# Mutating an antibody Fv against a Salegentibacter YciI-like protein

The target was a YciI-like protein from Salegentibacter: MNYFILKYSLIPTYMEERGKYRDEHLKLAKDYAERGLLVIGGALADPADEAILVFKTESEKEVAEFARKDPYVQNGLIAKTEIRKWNVVIGNCFEG

The starting antibody Fv, numbered sequentially along each chain, was: VH: EVQLVQSGAEVKKPGDSLKISCKGSGYDVTDYYLGWVRQKPGKGLEWMGIIFFGTSFTRYSPSSLGQVSISVDKSISTAYLQWSSLKASDTAMYYCARVGWFGRYISLLIDLDYWGQGTLVTVSS VL: QSVLTQPPSVSAAPGQKVTISCSGSNSNIGRDGVSWYQQLPETAPKLLIYENSDRPSGIPDRFSGSKSGTSATLGITGLQTGDEADYYCGTIDFNTVRAVFGTGTKVTVL

All structures and binding changes described here came from computational prediction, and none was measured in the lab.

## VH Tyr105Asn and VL Phe94Trp

In the starting antibody, VH Tyr105 packed against and hydrogen-bonded to the target's Glu82, while VL Phe94 rested on its Ser9 and Ala79. Replacing them with asparagine and tryptophan left predicted binding essentially unchanged, and the starting antibody remained the parent sequence.

VH Asn105 lost the hydrogen bond but lay against target Lys80 and Glu82. VL Trp94 kept the same partners, suggesting that this surface had room for a larger ring but little use for it.

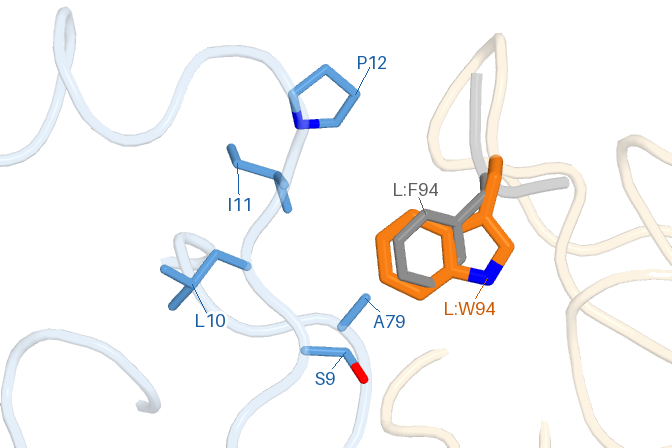
VL Phe94Trp near target Ser9, Ile11, Pro12 and Ala79, with the old side chain in gray, the new one in orange and target residues in blue. Only one of the repeated predictions is pictured each time, with dashes for its possible hydrogen bonds; some don't hold up in repeat predictions, and the text doesn't count them.

## VH Tyr105Asn and VL Asn95Thr

This design again replaced the tyrosine facing target Glu82, together with VL Asn95, which only grazed target Pro12. The pair came out level with the parent sequence in the prediction and was not kept.

VH Asn105 still leaned on target Glu82, and VL Thr95 remained peripheral. The tyrosine's hydrogen bond appeared to be dispensable.

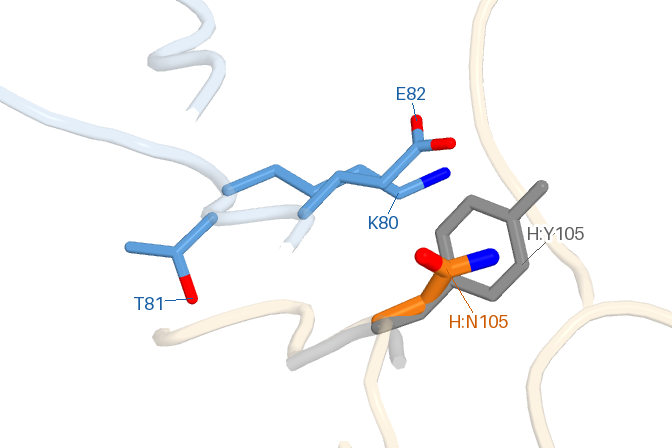
VH Tyr105Asn beside target Lys80, Thr81 and Glu82.

## VH Gly103Glu and VH Ile106Phe

Both mutations fell in CDR-H3, where Gly103 had no lasting contact with the target and Ile106 formed a backbone-to-backbone hydrogen bond with target Thr81. Predicted binding was improved, and this design became the parent sequence.

VH Phe106 kept the backbone pairing and packed against target Val73 and Thr81, bridging a helix and a strand. VH Glu103 settled against target Glu60 despite their like charges. Nearby, VH Tyr33 gained a hydrogen bond to the target backbone while VH Arg59 lost one. Extra nonpolar packing by the ring was a plausible source of the gain, although neither mutation was tested alone.

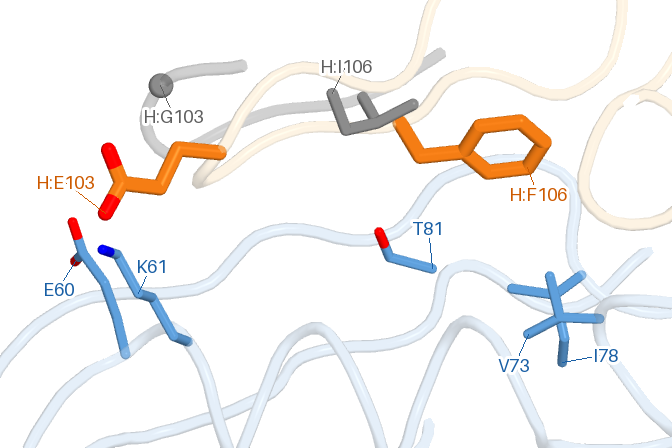
VH Ile106Phe and Gly103Glu with target Glu60, Val73, Ile78 and Thr81.

## VH Tyr33Leu and VH Thr55Ser

Tyr33 in CDR-H1 hydrogen-bonded to the target backbone at Val73, Gln74 and Gly76. Thr55 in CDR-H2 bonded to the backbone of target Gln74 and to neighboring Asn75. With leucine and serine in their places, the antibody was predicted to bind far more weakly.

VH Leu33 made no stable contact, and VH Ser55 held on to target Gln74 but let go of Asn75. Leucine has neither tyrosine's reach nor its hydroxyl, which probably mattered at this helix end, though the serine may have contributed.

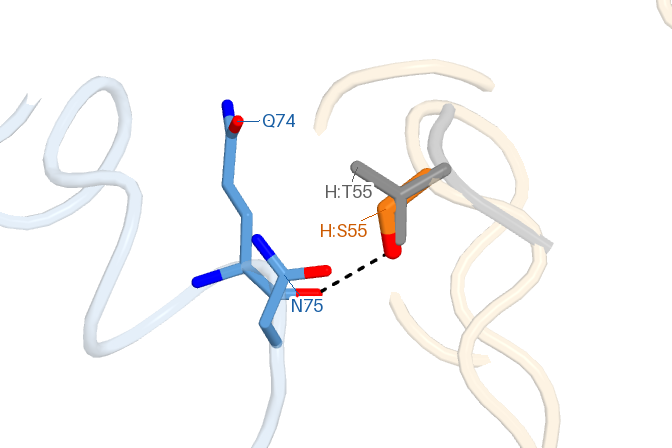
VH Thr55Ser next to target Gln74 and Asn75.

## VH Thr55Gln and VH Tyr105Asn

Here glutamine replaced the threonine bonded to target Gln74 and Asn75, and asparagine replaced VH Tyr105, which in this parent sequence lay against target Lys80. The combination was computed to be unfavorable.

VH Gln55 still hydrogen-bonded to target Gln74, but no longer to its backbone or to Asn75. VH Asn105 only skimmed the target strand. Since that asparagine had been tolerated earlier, the likelier cause was glutamine being too long to reproduce threonine's bonds.

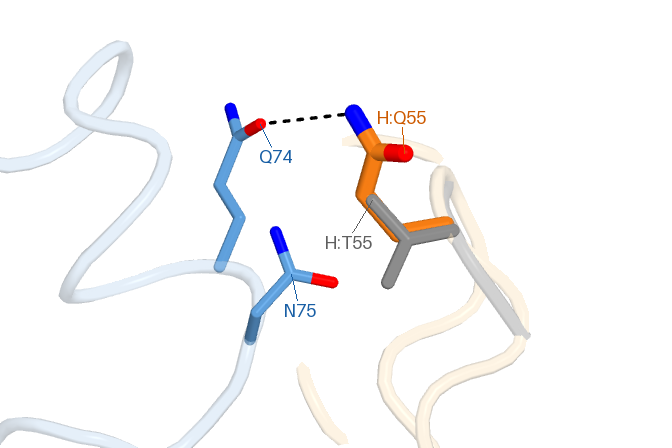
VH Thr55Gln with target Gln74 and Asn75.

## VH Phe52Leu and VH Ser107Asn

Phe52 in CDR-H2 packed against target Gln74, while Ser107 in CDR-H3 lightly brushed target Ala79 and Lys80. Mutating them to leucine and asparagine was predicted to diminish binding sharply.

VH Leu52 still reached target Gln74 and VH Asn107 pressed against target Lys80, but VH Thr55 lost its hold on target Asn75. These shifts did not clearly explain so large a drop. Asparagine may have fitted poorly between VH residues 106 and 108, which both paired with the target backbone.

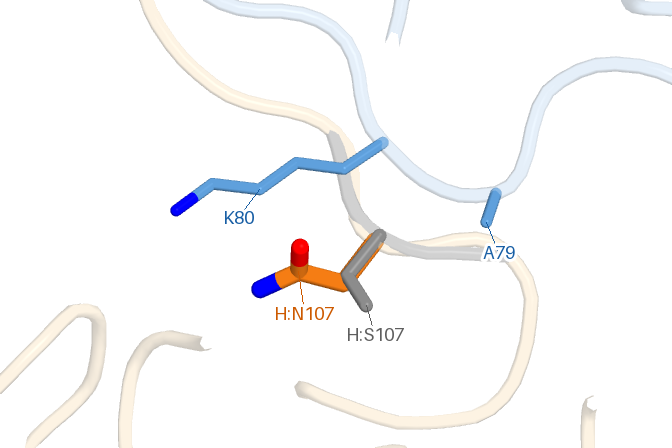
VH Ser107Asn beside target Ala79 and Lys80.

## VH Phe57Glu and VH Arg104Glu

Glutamates replaced VH Phe57, which covered target Asn75 and Gly76, and VH Arg104, which packed against target Ile83 and paired with its backbone. This design came out far behind in the prediction.

The antibody could not be placed reliably on the target, so the new contacts were unknown. One possibility was that another acid beside VH Glu103 made the loop too negative for a surface carrying the target's Glu60 and Glu82.

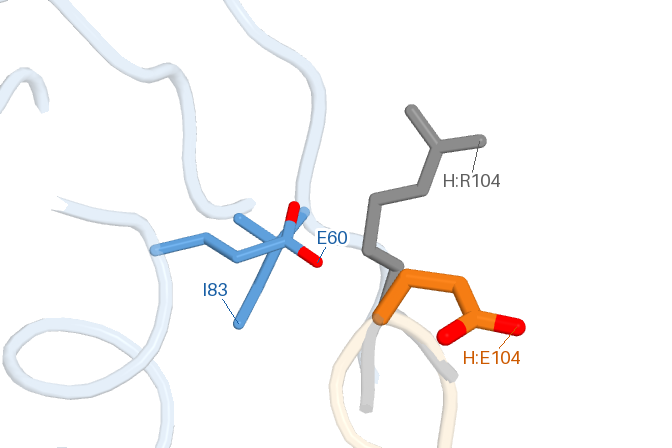
VH Arg104Glu with target Glu60 and Ile83.

## VH Ser107Thr and VH Leu109Ala

Neither CDR-H3 position was much involved at the interface: Ser107 grazed target Ala79 and Lys80, and Leu109 had no consistent target partner. Threonine and alanine there were predicted to boost binding, and both were carried into the new parent sequence.

VH Thr107 touched the target just as lightly, VH Ala109 stayed clear of it, and VL Glu51 no longer sat close to the like-charged target Glu82. Some packing was also lost, so the contacts offered no clear explanation. Beta-branched threonine favors an extended backbone and might have steadied the loop, but its effect could not be separated from the alanine's.

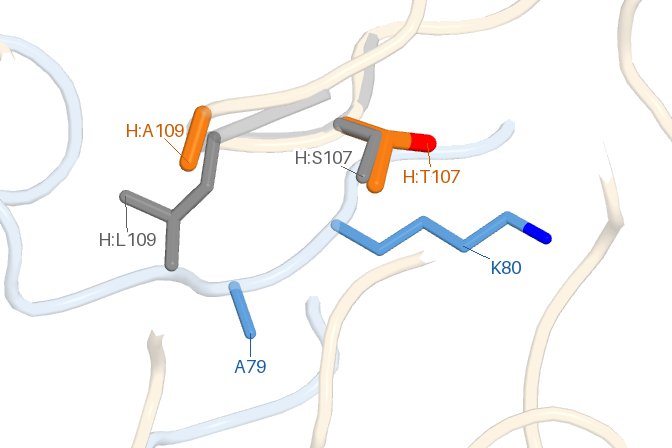
VH Ser107Thr and Leu109Ala with target Ala79 and Lys80.

## VH Thr107Val and VL Phe94Tyr

Valine replaced the new threonine at the fringe of target Ala79 and Lys80, and tyrosine replaced the VL ring lying on target Ser9 and Ala79. Predicted binding held steady, so the parent sequence stayed.

VH Val107 packed against target Lys80, and VL Tyr94 kept the phenylalanine's contacts. Valine shares threonine's branched shape, suggesting that VH position 107 did not need a hydroxyl.

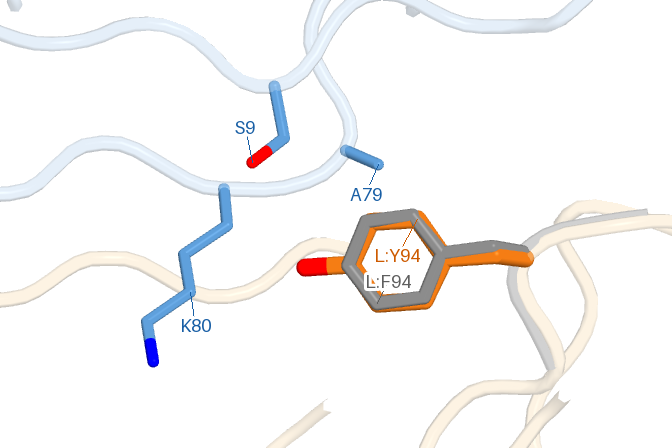
VL Phe94Tyr near target Ser9, Ala79 and Lys80.

## VH Phe52Leu and VH Arg104Lys

This design swapped the ring resting on target Gln74 for leucine, and the arginine paired with target Ile83 for lysine. The mutations were computed to be neutral and were not retained.

Both contacts survived, and VH Asp31 gained a salt bridge to target Arg68. Lysine presumably served because it preserved both the charge and the backbone bond. The tolerance of VH Leu52 also pointed toward VH Asn107 as the earlier liability, although the parent sequence differed.

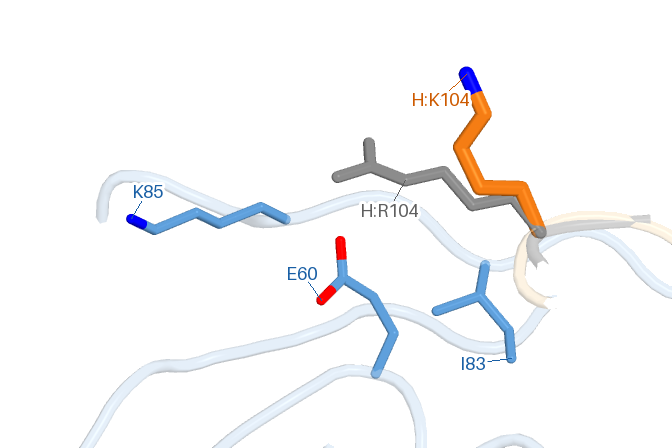
VH Arg104Lys among target Glu60, Ile83 and Lys85.

## VH Glu103Gly and VH Leu108Asn

VH Glu103, lying against target Glu60, reverted to glycine. Asparagine replaced VH Leu108, which packed against target Ala79 and paired with its backbone. Predicted binding was reduced.

VH Gly103 made only glancing contacts. VH Asn108 kept the leucine's interactions and added a hydrogen bond to the backbone of target Ile78, while VH Tyr33 lost its bond to target Gln74. A more flexible loop, or the cost of stripping water from an amide, could have outweighed the new bond.

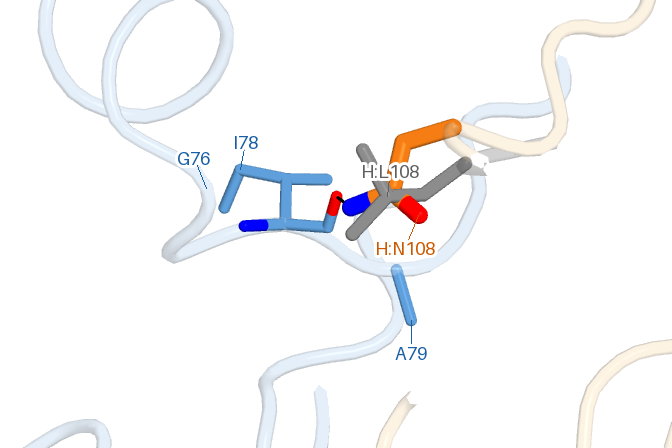
VH Leu108Asn beside target Gly76, Ile78 and Ala79.

## VH Phe106Arg and VL Val97Asp

Charged residues replaced VH Phe106, which bridged target Val73 and Thr81, and VL Val97, which sat against target Ile11. The result was computed to be strongly unfavorable.

VH Arg106 kept its backbone pairing and reached the backbone of target Ile78, but the ring's packing was gone. VL Asp97 remained against target Ile11. Each mutation put a charge by nonpolar surface, so either could have been costly.

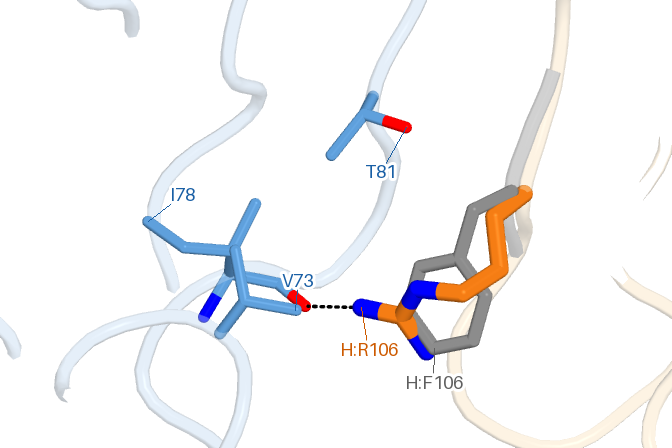
VH Phe106Arg with target Val73, Ile78 and Thr81.

## VH Arg59Val and VL Ile92Tyr

In this parent sequence, VH Arg59 hydrogen-bonded to the backbone of target Gly76, while Ile92 in CDR-L3 scarcely reached target Ala79. The design carrying valine and tyrosine was predicted to bind much more weakly.

VH Val59 lost touch with the target, and VL Tyr92 packed against target Ala79. The arginine's bond had also vanished in an earlier improved design, so its loss seemed an incomplete explanation. Crowding by the bulky tyrosine was another possibility.

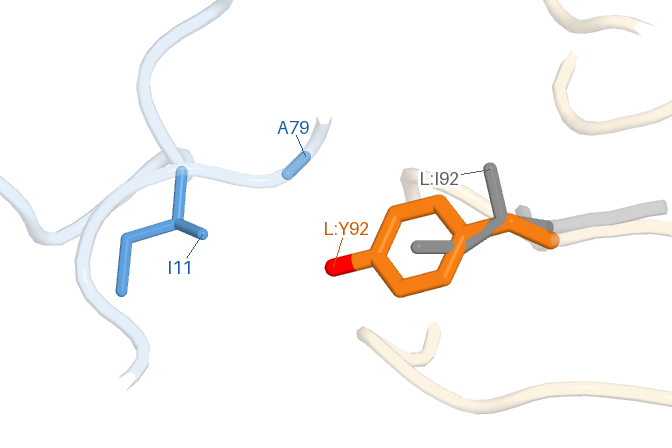
VL Ile92Tyr near target Ile11 and Ala79.

## VL Asp32Asn and VL Phe94Leu

Asp32 in CDR-L1 formed a salt bridge with target Lys80, and VL Phe94 covered target Ser9 and Ala79. Changing them to asparagine and leucine made little difference to predicted binding, and neither was kept.

VL Asn32 had no persistent contact, and VL Leu94 only brushed target Pro12 and Ala79. Both original interactions thus looked optional, the salt bridge perhaps because VL Glu51 also paired with target Lys80.

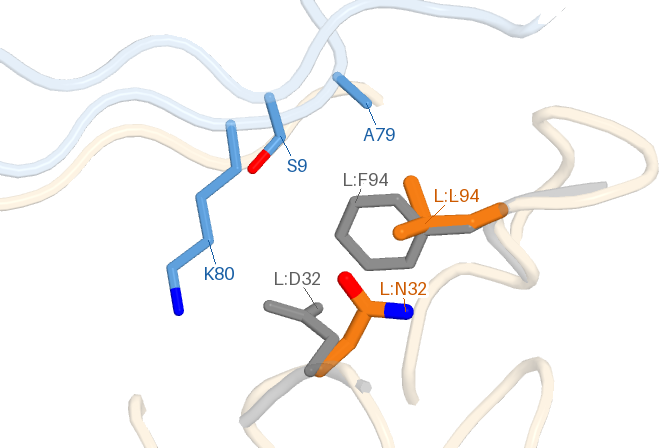
VL Phe94Leu and Asp32Asn with target Ser9, Ala79 and Lys80.

## VH Phe57Ile and VL Asp32Ser

Isoleucine replaced the VH ring over target Asn75 and Gly76, and serine replaced the VL aspartate paired with target Lys80. The prediction put this design on a par with the parent sequence, which was retained.

VH Ile57 still packed against target Asn75, while VL Ser32 hardly reached the lysine. A smaller hydrophobic residue apparently sufficed at VH position 57.

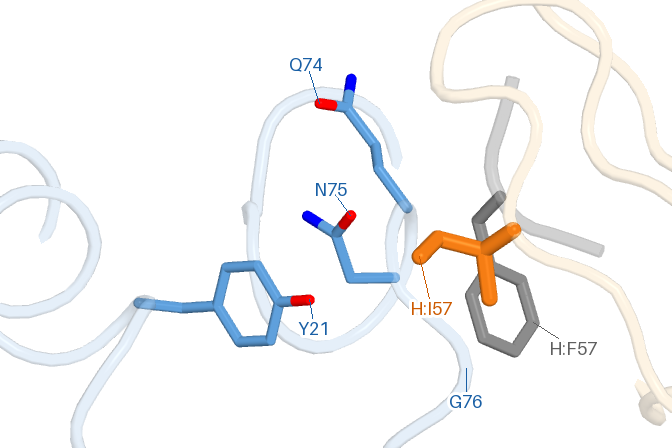
VH Phe57Ile near target Tyr21, Gln74, Asn75 and Gly76.

## VH Phe57His and VH Phe106Lys

Two VH phenylalanines changed together: the one on target Asn75 and Gly76 became histidine, and the one on target Val73 and Thr81 became lysine. Predicted binding was greatly reduced.

VH His57 preserved its packing and added a hydrogen bond to the backbone of target Asn75. VH Lys106 kept its backbone bonds and touched target Val73 but no longer packed against Thr81. Together with the arginine design, this suggested that positive charge suited VH position 106 poorly.

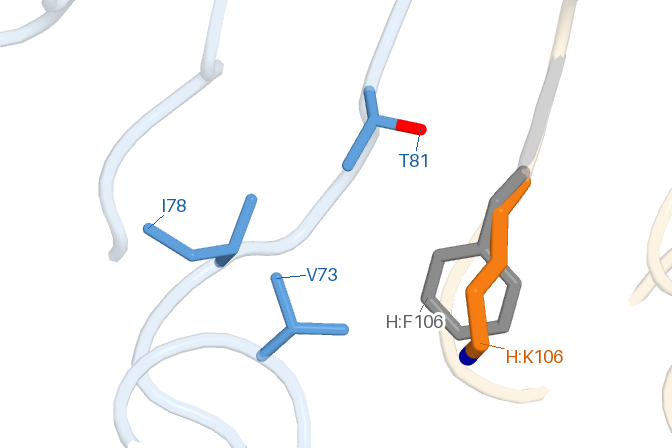
VH Phe106Lys beside target Val73, Ile78 and Thr81.

## VH Asp31Thr and VH Tyr33Arg

In CDR-H1, Asp31 lay against target Arg68, and Tyr33 bonded to the backbone of target Val73, Gln74 and Gly76. With threonine and arginine substituted, the design fell far behind in the prediction.

VH Thr31 only grazed target Arg68, and VH Arg33 retained just the bond to target Val73. A flexible, charged side chain probably could not mimic a hydroxyl held in place by a ring, though losing the aspartate may also have hurt.

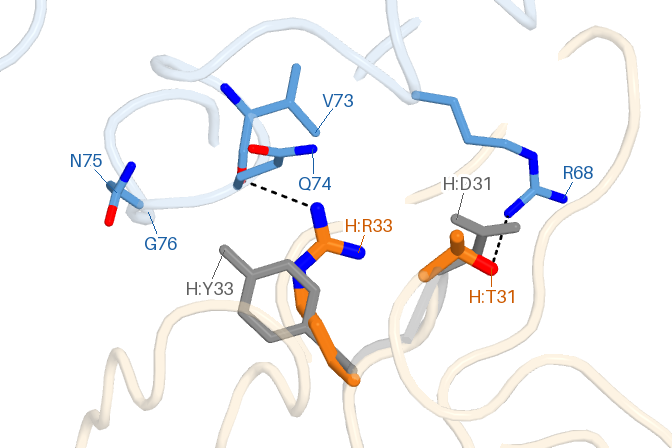
VH Tyr33Arg and Asp31Thr with target Arg68, Val73, Gln74, Asn75 and Gly76.

## VH Phe52Ser and VH Arg104Lys

Serine replaced the VH ring on target Gln74, and lysine again replaced the arginine paired with target Ile83. Predicted binding was about the same, leaving the parent sequence in place.

VH Ser52 hydrogen-bonded to the backbone of target Gln74, while VH Tyr33 and Thr55 packed against that residue, possibly compensating for the missing ring. VH Lys104 kept the backbone pairing and touched target Glu60.

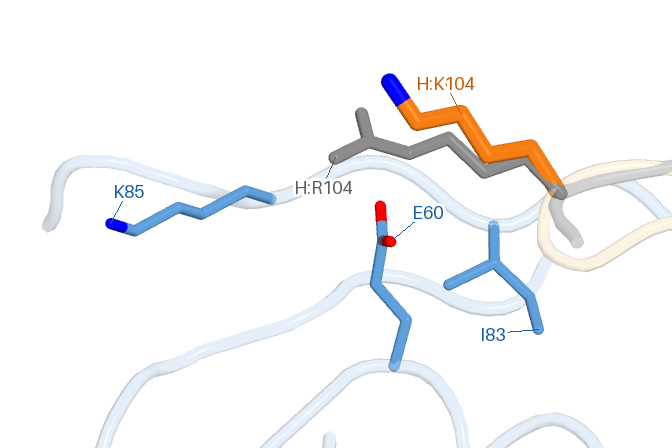
VH Arg104Lys near target Glu60, Ile83 and Lys85.

## The final design and what the target wants

The best design carried VH Gly103Glu, Ile106Phe, Ser107Thr and Leu109Ala. Its interface was modelled with confidence, and it was predicted to bind far more tightly than the starting antibody.

Its sequence was: VH: EVQLVQSGAEVKKPGDSLKISCKGSGYDVTDYYLGWVRQKPGKGLEWMGIIFFGTSFTRYSPSSLGQVSISVDKSISTAYLQWSSLKASDTAMYYCARVGWFERYFTLAIDLDYWGQGTLVTVSS VL: QSVLTQPPSVSAAPGQKVTISCSGSNSNIGRDGVSWYQQLPETAPKLLIYENSDRPSGIPDRFSGSKSGTSATLGITGLQTGDEADYYCGTIDFNTVRAVFGTGTKVTVL

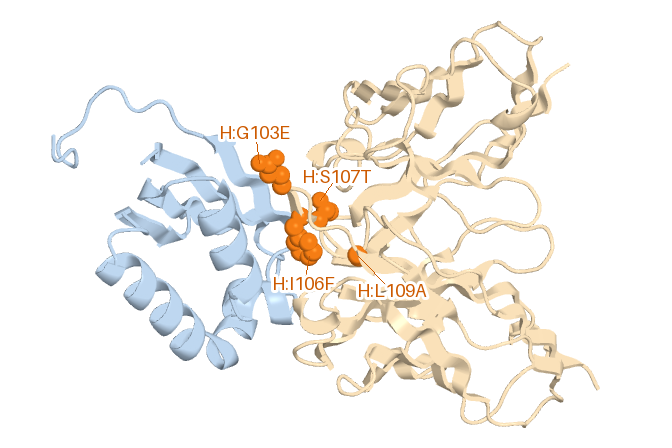
The whole final complex, with the target in pale blue, the antibody in pale orange and the side chains that differ from the start as orange spheres.

The predictions favored a CDR-H3 that paired its backbone with the target strand, joining VH positions 104, 106 and 108 to target Ile83, Thr81 and Ala79. Along that loop, they favored arginine or lysine at 104, phenylalanine at 106, threonine or valine at 107 and leucine at 108. At the target's helix end, from Val73 to Gly76, they favored hydrogen bonds to the backbone from VH Tyr33 and Thr55. VH positions 52 and 105 and VL positions 32 and 94 were more permissive.

Because mutations came in pairs, individual effects remained inferences. With that caution, the predictions argued against replacing VH Tyr33, placing a positive charge at VH 106 or putting asparagine at VH 107. They also disfavored glutamates at both VH 57 and 104, and the loss of VH Arg59 combined with a bulky ring at VL 92.